# Minibinder substitutions against a LytR/AlgR family response regulator

The target is a LytR/AlgR family response regulator transcription factor from Flavihumibacter.

Target sequence: MNTIMQREELLIPFGPGLERVPVPSIQYIESDKRLCKIVTETRSYTIYASIRRFEETLSKGRFLRIHKRYIVSMDFVNFIGKAEIKVAGRVLPVSRKAKEKMQEMFIKYR

Starting binder sequence: QVIIVWDDLEELVLVVKDFKENRKKFSLEQRKSYANNIKISFDFLEERYGKDKKYQKAYKEYLKLKKEVESE

Predicted starting complex, target first:
Amino acid sequence: MNTIMQREELLIPFGPGLERVPVPSIQYIESDKRLCKIVTETRSYTIYASIRRFEETLSKGRFLRIHKRYIVSMDFVNFIGKAEIKVAGRVLPVSRKAKEKMQEMFIKYR
Amino acid sequence: QVIIVWDDLEELVLVVKDFKENRKKFSLEQRKSYANNIKISFDFLEERYGKDKKYQKAYKEYLKLKKEVESE
């Protein structure tokens, strides 16, 4: 199985059907109760979904669960601070443990 | 290819309850989209859980909610 595909996609239930979301376009995912907001380069989608499902599905080499409510794409992290990070202009909270992991990923896989 | 659905029956039961309790906070367009989301998750689980009593009970509740949304 080839896992290195430039057009890897998720299928999400959105609107009246299923939509294809290019995984490389995903900047971050935010959960609120049983809803997840998927923020991409072009738009966002809000659907009933578990953030755990996204964590299990998305590649660990590219995405990191930084908080109980957030998964971020390391491709879009442009600042790592003491207790916060910036992802495509959005400031998000981060635990110390997640930050250490991010710094390792950010330097090692740049 | 990966479809984002609820793949755990217990979680889907809770999603139906959440939708029932919160649906009036959503716009009609949102309610239709979220009802579709729940339907697709039931479809995904049907082969494995379609005869489970929890599945059947939650699905009957979901159908009432879907009919409500469609009548709007």

All structures and binding outcomes here are computed predictions, not experimental measurements.

## Step 1: V5I+E11L+L14M

V5I+E11L+L14M is predicted to impair binding greatly relative to the template, the best design so far, which here is the starting binder. Binder V5 only grazes target R53, E11 forms a salt bridge with target R52, and L14 rests against target R34. The variant has no reliable pose. Leucine cannot pair with arginine's charge, a plausible cost, although the three effects cannot be separated.

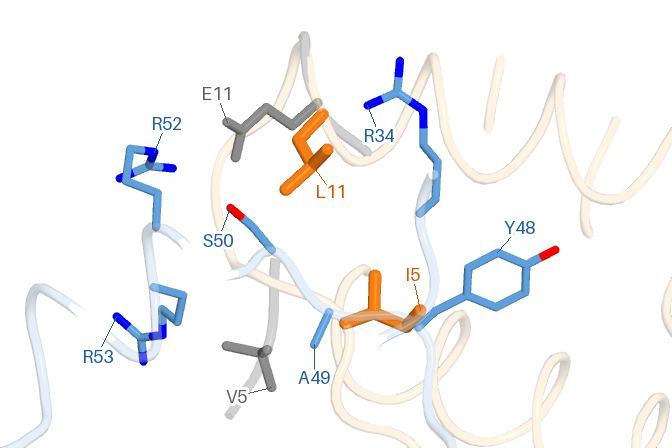
V5I and E11L laid onto the template's pose near target R52 and R53, with old side chains gray, new ones orange and target residues blue. The close-ups each come from a single predicted structure, whose polar contacts are dashed; the text follows the consensus of the predictions, so the two can differ.

## Step 2: S33L+N37H+I40F

With S33L+N37H+I40F, predicted binding is much weaker. In the binder's second helix, S33 and N37 hydrogen-bond to the backbone of target G15 and Y48, respectively, while I40 lies against target P13 and L18. No dependable complex emerges. All three replacements are larger and may crowd this close-fitting surface.

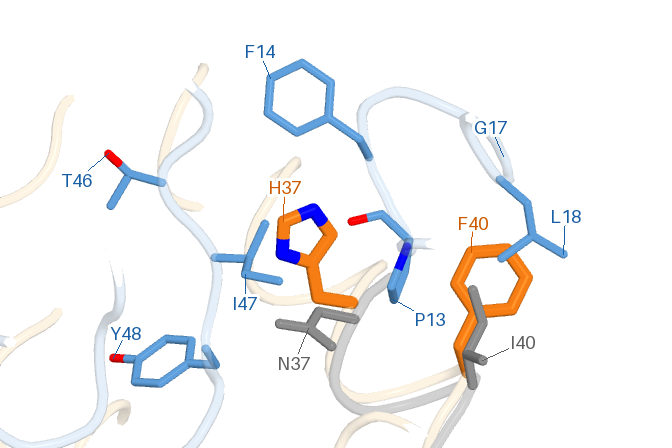
N37H and I40F with target P13, L18 and Y48.

## Step 3: D18E

D18E is predicted to impair binding severely. Binder D18, in the first helix, sits against target R34 and hydrogen-bonds to target Y48. Glutamate keeps the charge, yet the variant cannot be placed with confidence, suggesting that the carboxylate's reach matters.

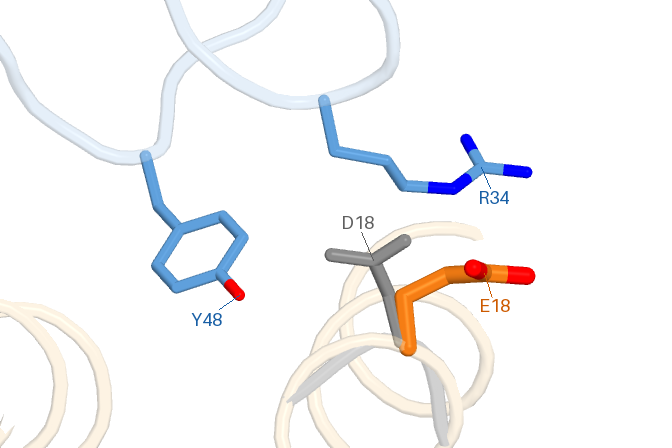
D18E laid onto the template's pose beside target R34 and Y48.

## Step 4: Q1K+V2S+V5A

Predicted binding is weaker for Q1K+V2S+V5A. In the binder's N-terminal loop, K1 retains the contact with target L11, and S2 keeps the backbone hydrogen bond to it but loses valine's contact with target T57. Binder A5 gains a backbone hydrogen bond to target R53, while binder I4 and D18 pick up contacts with target T57 and Y48, respectively. These mixed changes do not clearly explain the decline.

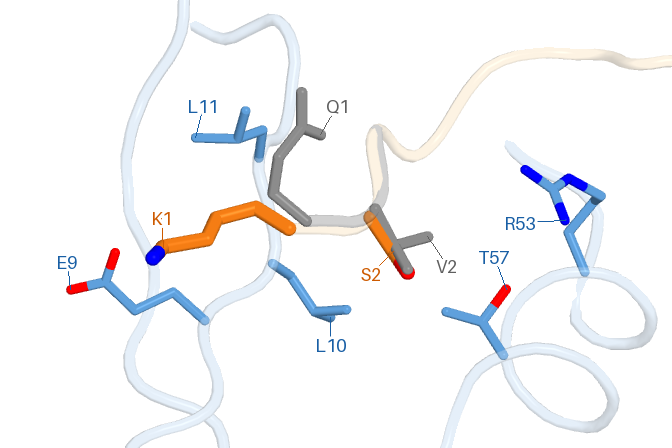
V2S and Q1K with target L11 and T57.

## Step 5: L14N+F26I+K32E

L14N+F26I+K32E yields far weaker predicted binding and no trustworthy pose. Binder L14 ordinarily meets target R34, the loop residue F26 covers target L35, and K32 scarcely reaches target G15. Reduced nonpolar contact or the charge reversal could be responsible.

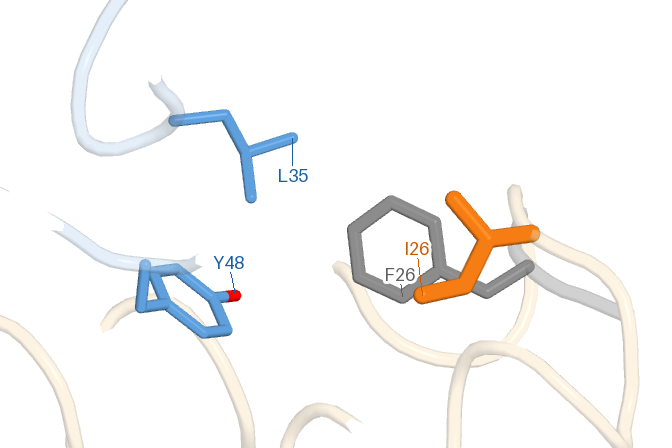
F26I laid onto the template's pose near target L35 and Y48.

## Step 6: V2T

V2T is predicted to impair binding sharply. Binder V2 pairs through its backbone with target L11 and touches target T57, whereas the variant's placement is uncertain. Threonine has nearly valine's shape, with a hydroxyl replacing one methyl, and the contacts do not explain so large an effect.

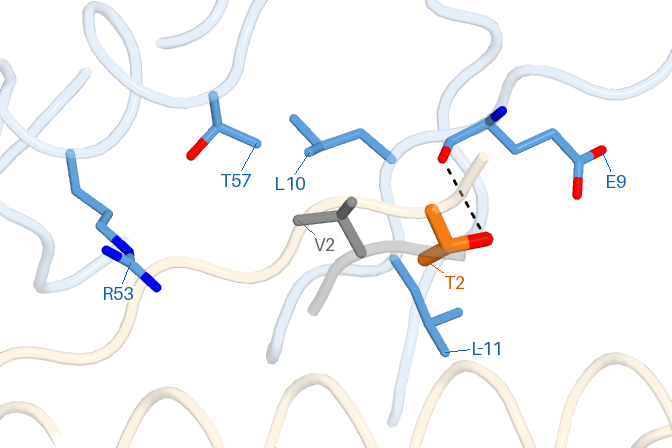
V2T with target L11 and T57.

## Step 7: L14P

For L14P, predicted binding is weaker. Binder P14 still touches target R34, as leucine does, and binder I4 gains a contact with target T57. Proline lacks a backbone amide hydrogen, so the cost may come from strain in the first helix.

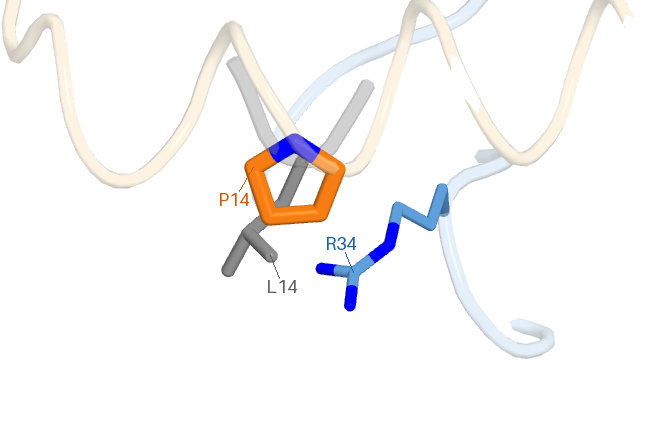
L14P beside target R34.

## Step 8: E11V

E11V is predicted to impair binding greatly. It removes the binder carboxylate that pairs with target R52, and no reliable pose remains. Together with step 1, which also makes this position nonpolar, the result suggests that the salt bridge is important.

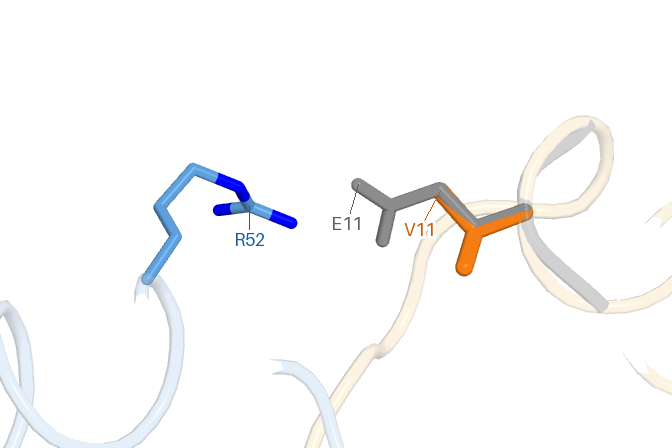
E11V laid onto the template's pose beside target R52.

## Step 9: N36R

Predicted binding becomes much weaker with N36R, and the docking is uncertain. Binder N36 hydrogen-bonds to the backbone of target G15 and G17 and leans on target P16. Glycines leave the backbone accessible to a short amide, whereas arginine is probably too long to reproduce this fit.

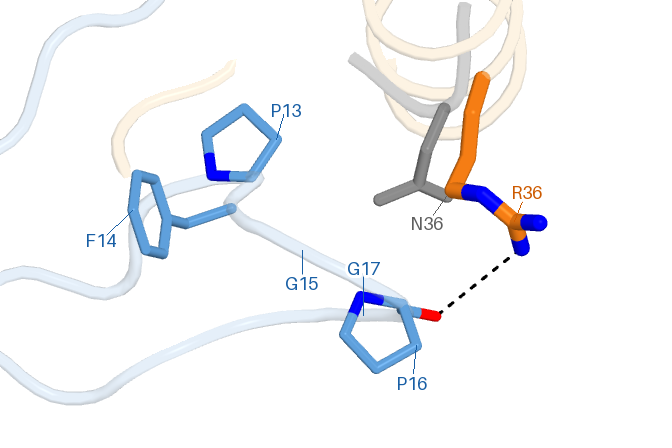
N36R with target G15, P16 and G17.

## Step 10: I3S+Y34F+I40W

I3S+Y34F+I40W is predicted to impair binding severely, leaving no credible complex. In the template, binder I3 lies on target L11, Y34 on target L35, T46 and Y48, and I40 on target P13 and L18. Serine's smaller surface, the missing tyrosine hydroxyl and tryptophan's bulk are all possible causes.

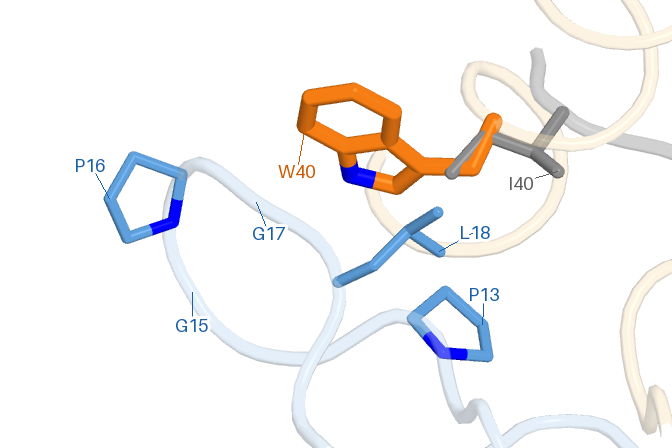
I40W with target P13 and L18.

## Step 11: D7E+V15Q+N36L

D7E+V15Q+N36L gives far weaker predicted binding. Binder D7 forms a salt bridge with target R53 close to the like-charged target E56, V15 touches target Y48, and N36 holds the target's glycine loop. The variant lacks a dependable pose. Leucine cannot make asparagine's side-chain hydrogen bonds, though the other substitutions may also contribute.

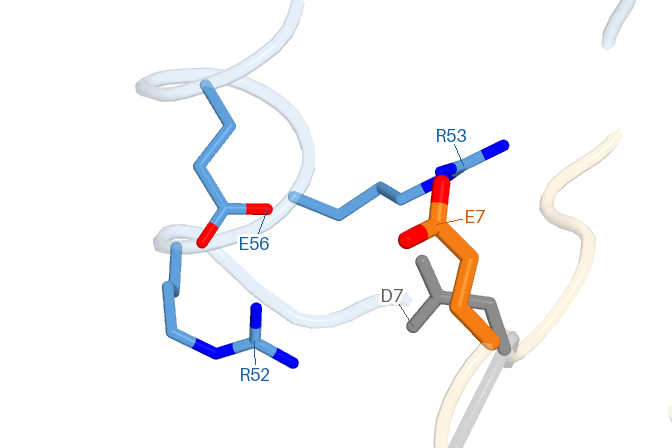
D7E laid onto the template's pose near target R52, R53 and E56.

## Step 12: I40T

With I40T, predicted binding is much weaker and the binder's placement doubtful. Target P13 and L18 offer a nonpolar patch that binder I40 covers. The smaller, more polar threonine probably covers it poorly.

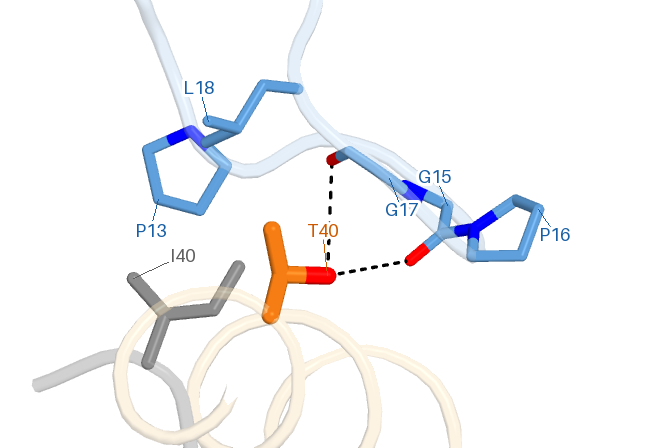
I40T with target P13 and L18.

## Step 13: F19L+S33R+Y34F

F19L+S33R+Y34F is predicted to impair binding greatly. Binder L19 keeps the contact with target Y48. Binder R33 touches target F14 but gives up serine's hydrogen bond to target G15, and binder F34 retains target L35 and Y48 while losing T46. Elsewhere, binder I3 reaches target L18, and target R34 exchanges binder D18 for W6 and V15. The lost hydrogen bond may matter, but it is not tested alone.

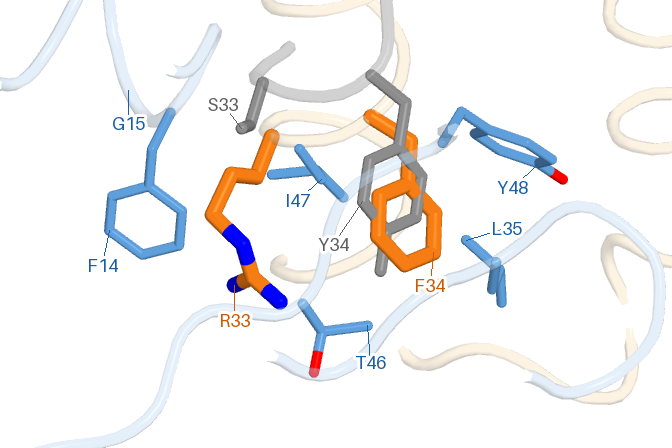
Y34F and S33R with target F14, G15, L35, T46 and Y48.

## Step 14: N36Y

Predicted binding is far weaker with N36Y. Binder Y36 touches target G17, but asparagine's hydrogen bonds and its contact with target P16 disappear. Binder D7 also loses its salt bridge with target R53, and binder I40 leaves target L18. The ring appears to disturb the wider fit, consistent with a need for a compact polar side chain here.

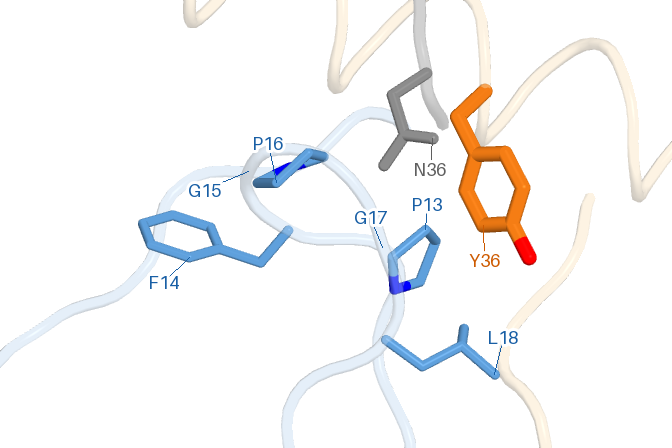
N36Y with target G15, P16, G17 and L18.

## Step 15: Q1M+V2T+I3M

Q1M+V2T+I3M is predicted to improve binding, and the variant becomes the template. Binder M1 extends the contact with target L11 to target E9 and R20. Binder T2 preserves valine's contacts, while M3 keeps those of isoleucine and adds target L18. Binder D18 also gains packing against target Y48.

Long, flexible methionines plausibly cover more of the target's strands. V2T alone is predicted to impair binding sharply in step 6, so its effect may depend on its neighbours, and no single substitution can be credited.

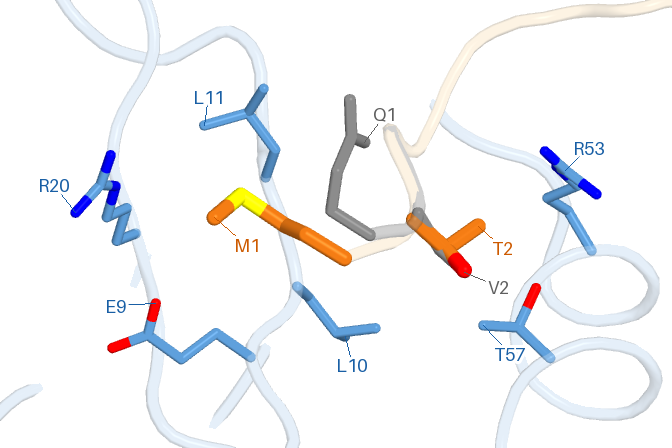
V2T and Q1M with target E9, L11, R20 and T57.

## Step 16: W6F

Predicted binding is stronger with W6F, which is carried into the template. In the binder's N-terminal loop, F6 keeps tryptophan's contacts with target Y48, A49 and S50 but loses the hydrogen bond to the backbone of target Y48. That bond is evidently dispensable in this model. The smaller ring may sit more comfortably, although the contacts alone do not show why.

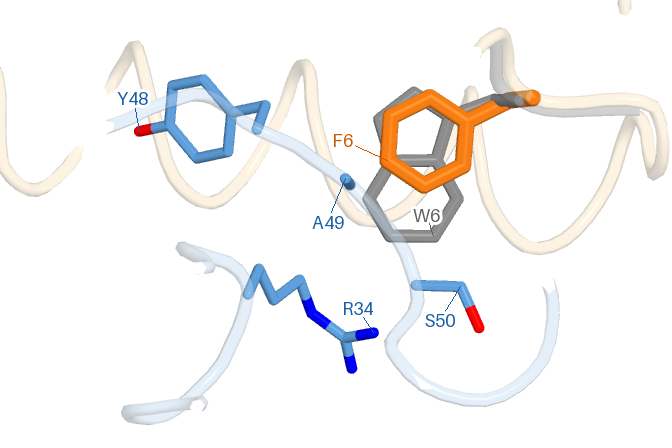
W6F with target Y48, A49 and S50.

## Step 17: D18E

On the updated template, D18E is predicted to impair binding severely, so the template is retained. Binder D18 now lies against both target R34 and Y48 and still hydrogen-bonds to the latter. As in step 3, glutamate leaves no reliable pose, supporting a preference for the shorter acid.

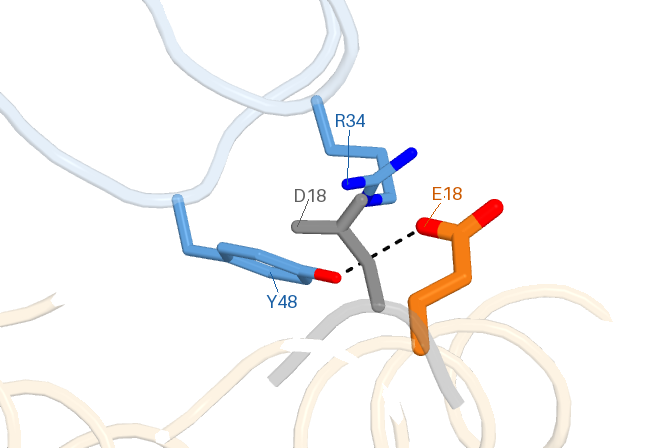
D18E beside target R34 and Y48.

## Final design and what the predictions favor

The best design carries Q1M+V2T+I3M+W6F. Its interface is modelled with confidence, and its predicted binding is much stronger than that of the starting binder.

Final binder sequence: MTMIVFDDLEELVLVVKDFKENRKKFSLEQRKSYANNIKISFDFLEERYGKDKKYQKAYKEYLKLKKEVESE

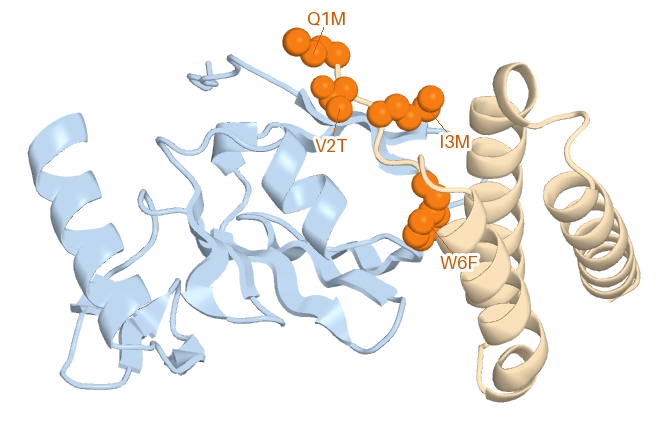
The final complex, with the target pale blue, the binder pale orange and side chains that differ from the start as orange spheres.

The predictions favor an N-terminal loop whose residues 2 and 4 pair through their backbones with target L11, with binder I4 against target L10, I12, R53 and F54. Methionines at binder positions 1 and 3 are favored together with T2, although the contacts of M1 do not persist in the final model. Phenylalanine is preferred to tryptophan at position 6. It joins binder V15, F19, Y34 and I38 in a largely nonpolar cluster around target Y48, where binder N37 adds a hydrogen bond.

Polar contacts appear to need the right charge and length. The models favor glutamate at binder position 11 facing target R52, which binder D7 also pairs with in the final complex, and aspartate at position 18 beside target R34 and Y48. Short hydrogen-bonding side chains, binder N36 and probably S33, suit the target's glycine loop, while isoleucine at binder position 40 suits target P13 and L18. The predictions argue against removing the charge at binder position 11, placing proline at 14, lengthening the acid at 18, introducing bulk at 36 or using a small polar residue at 40.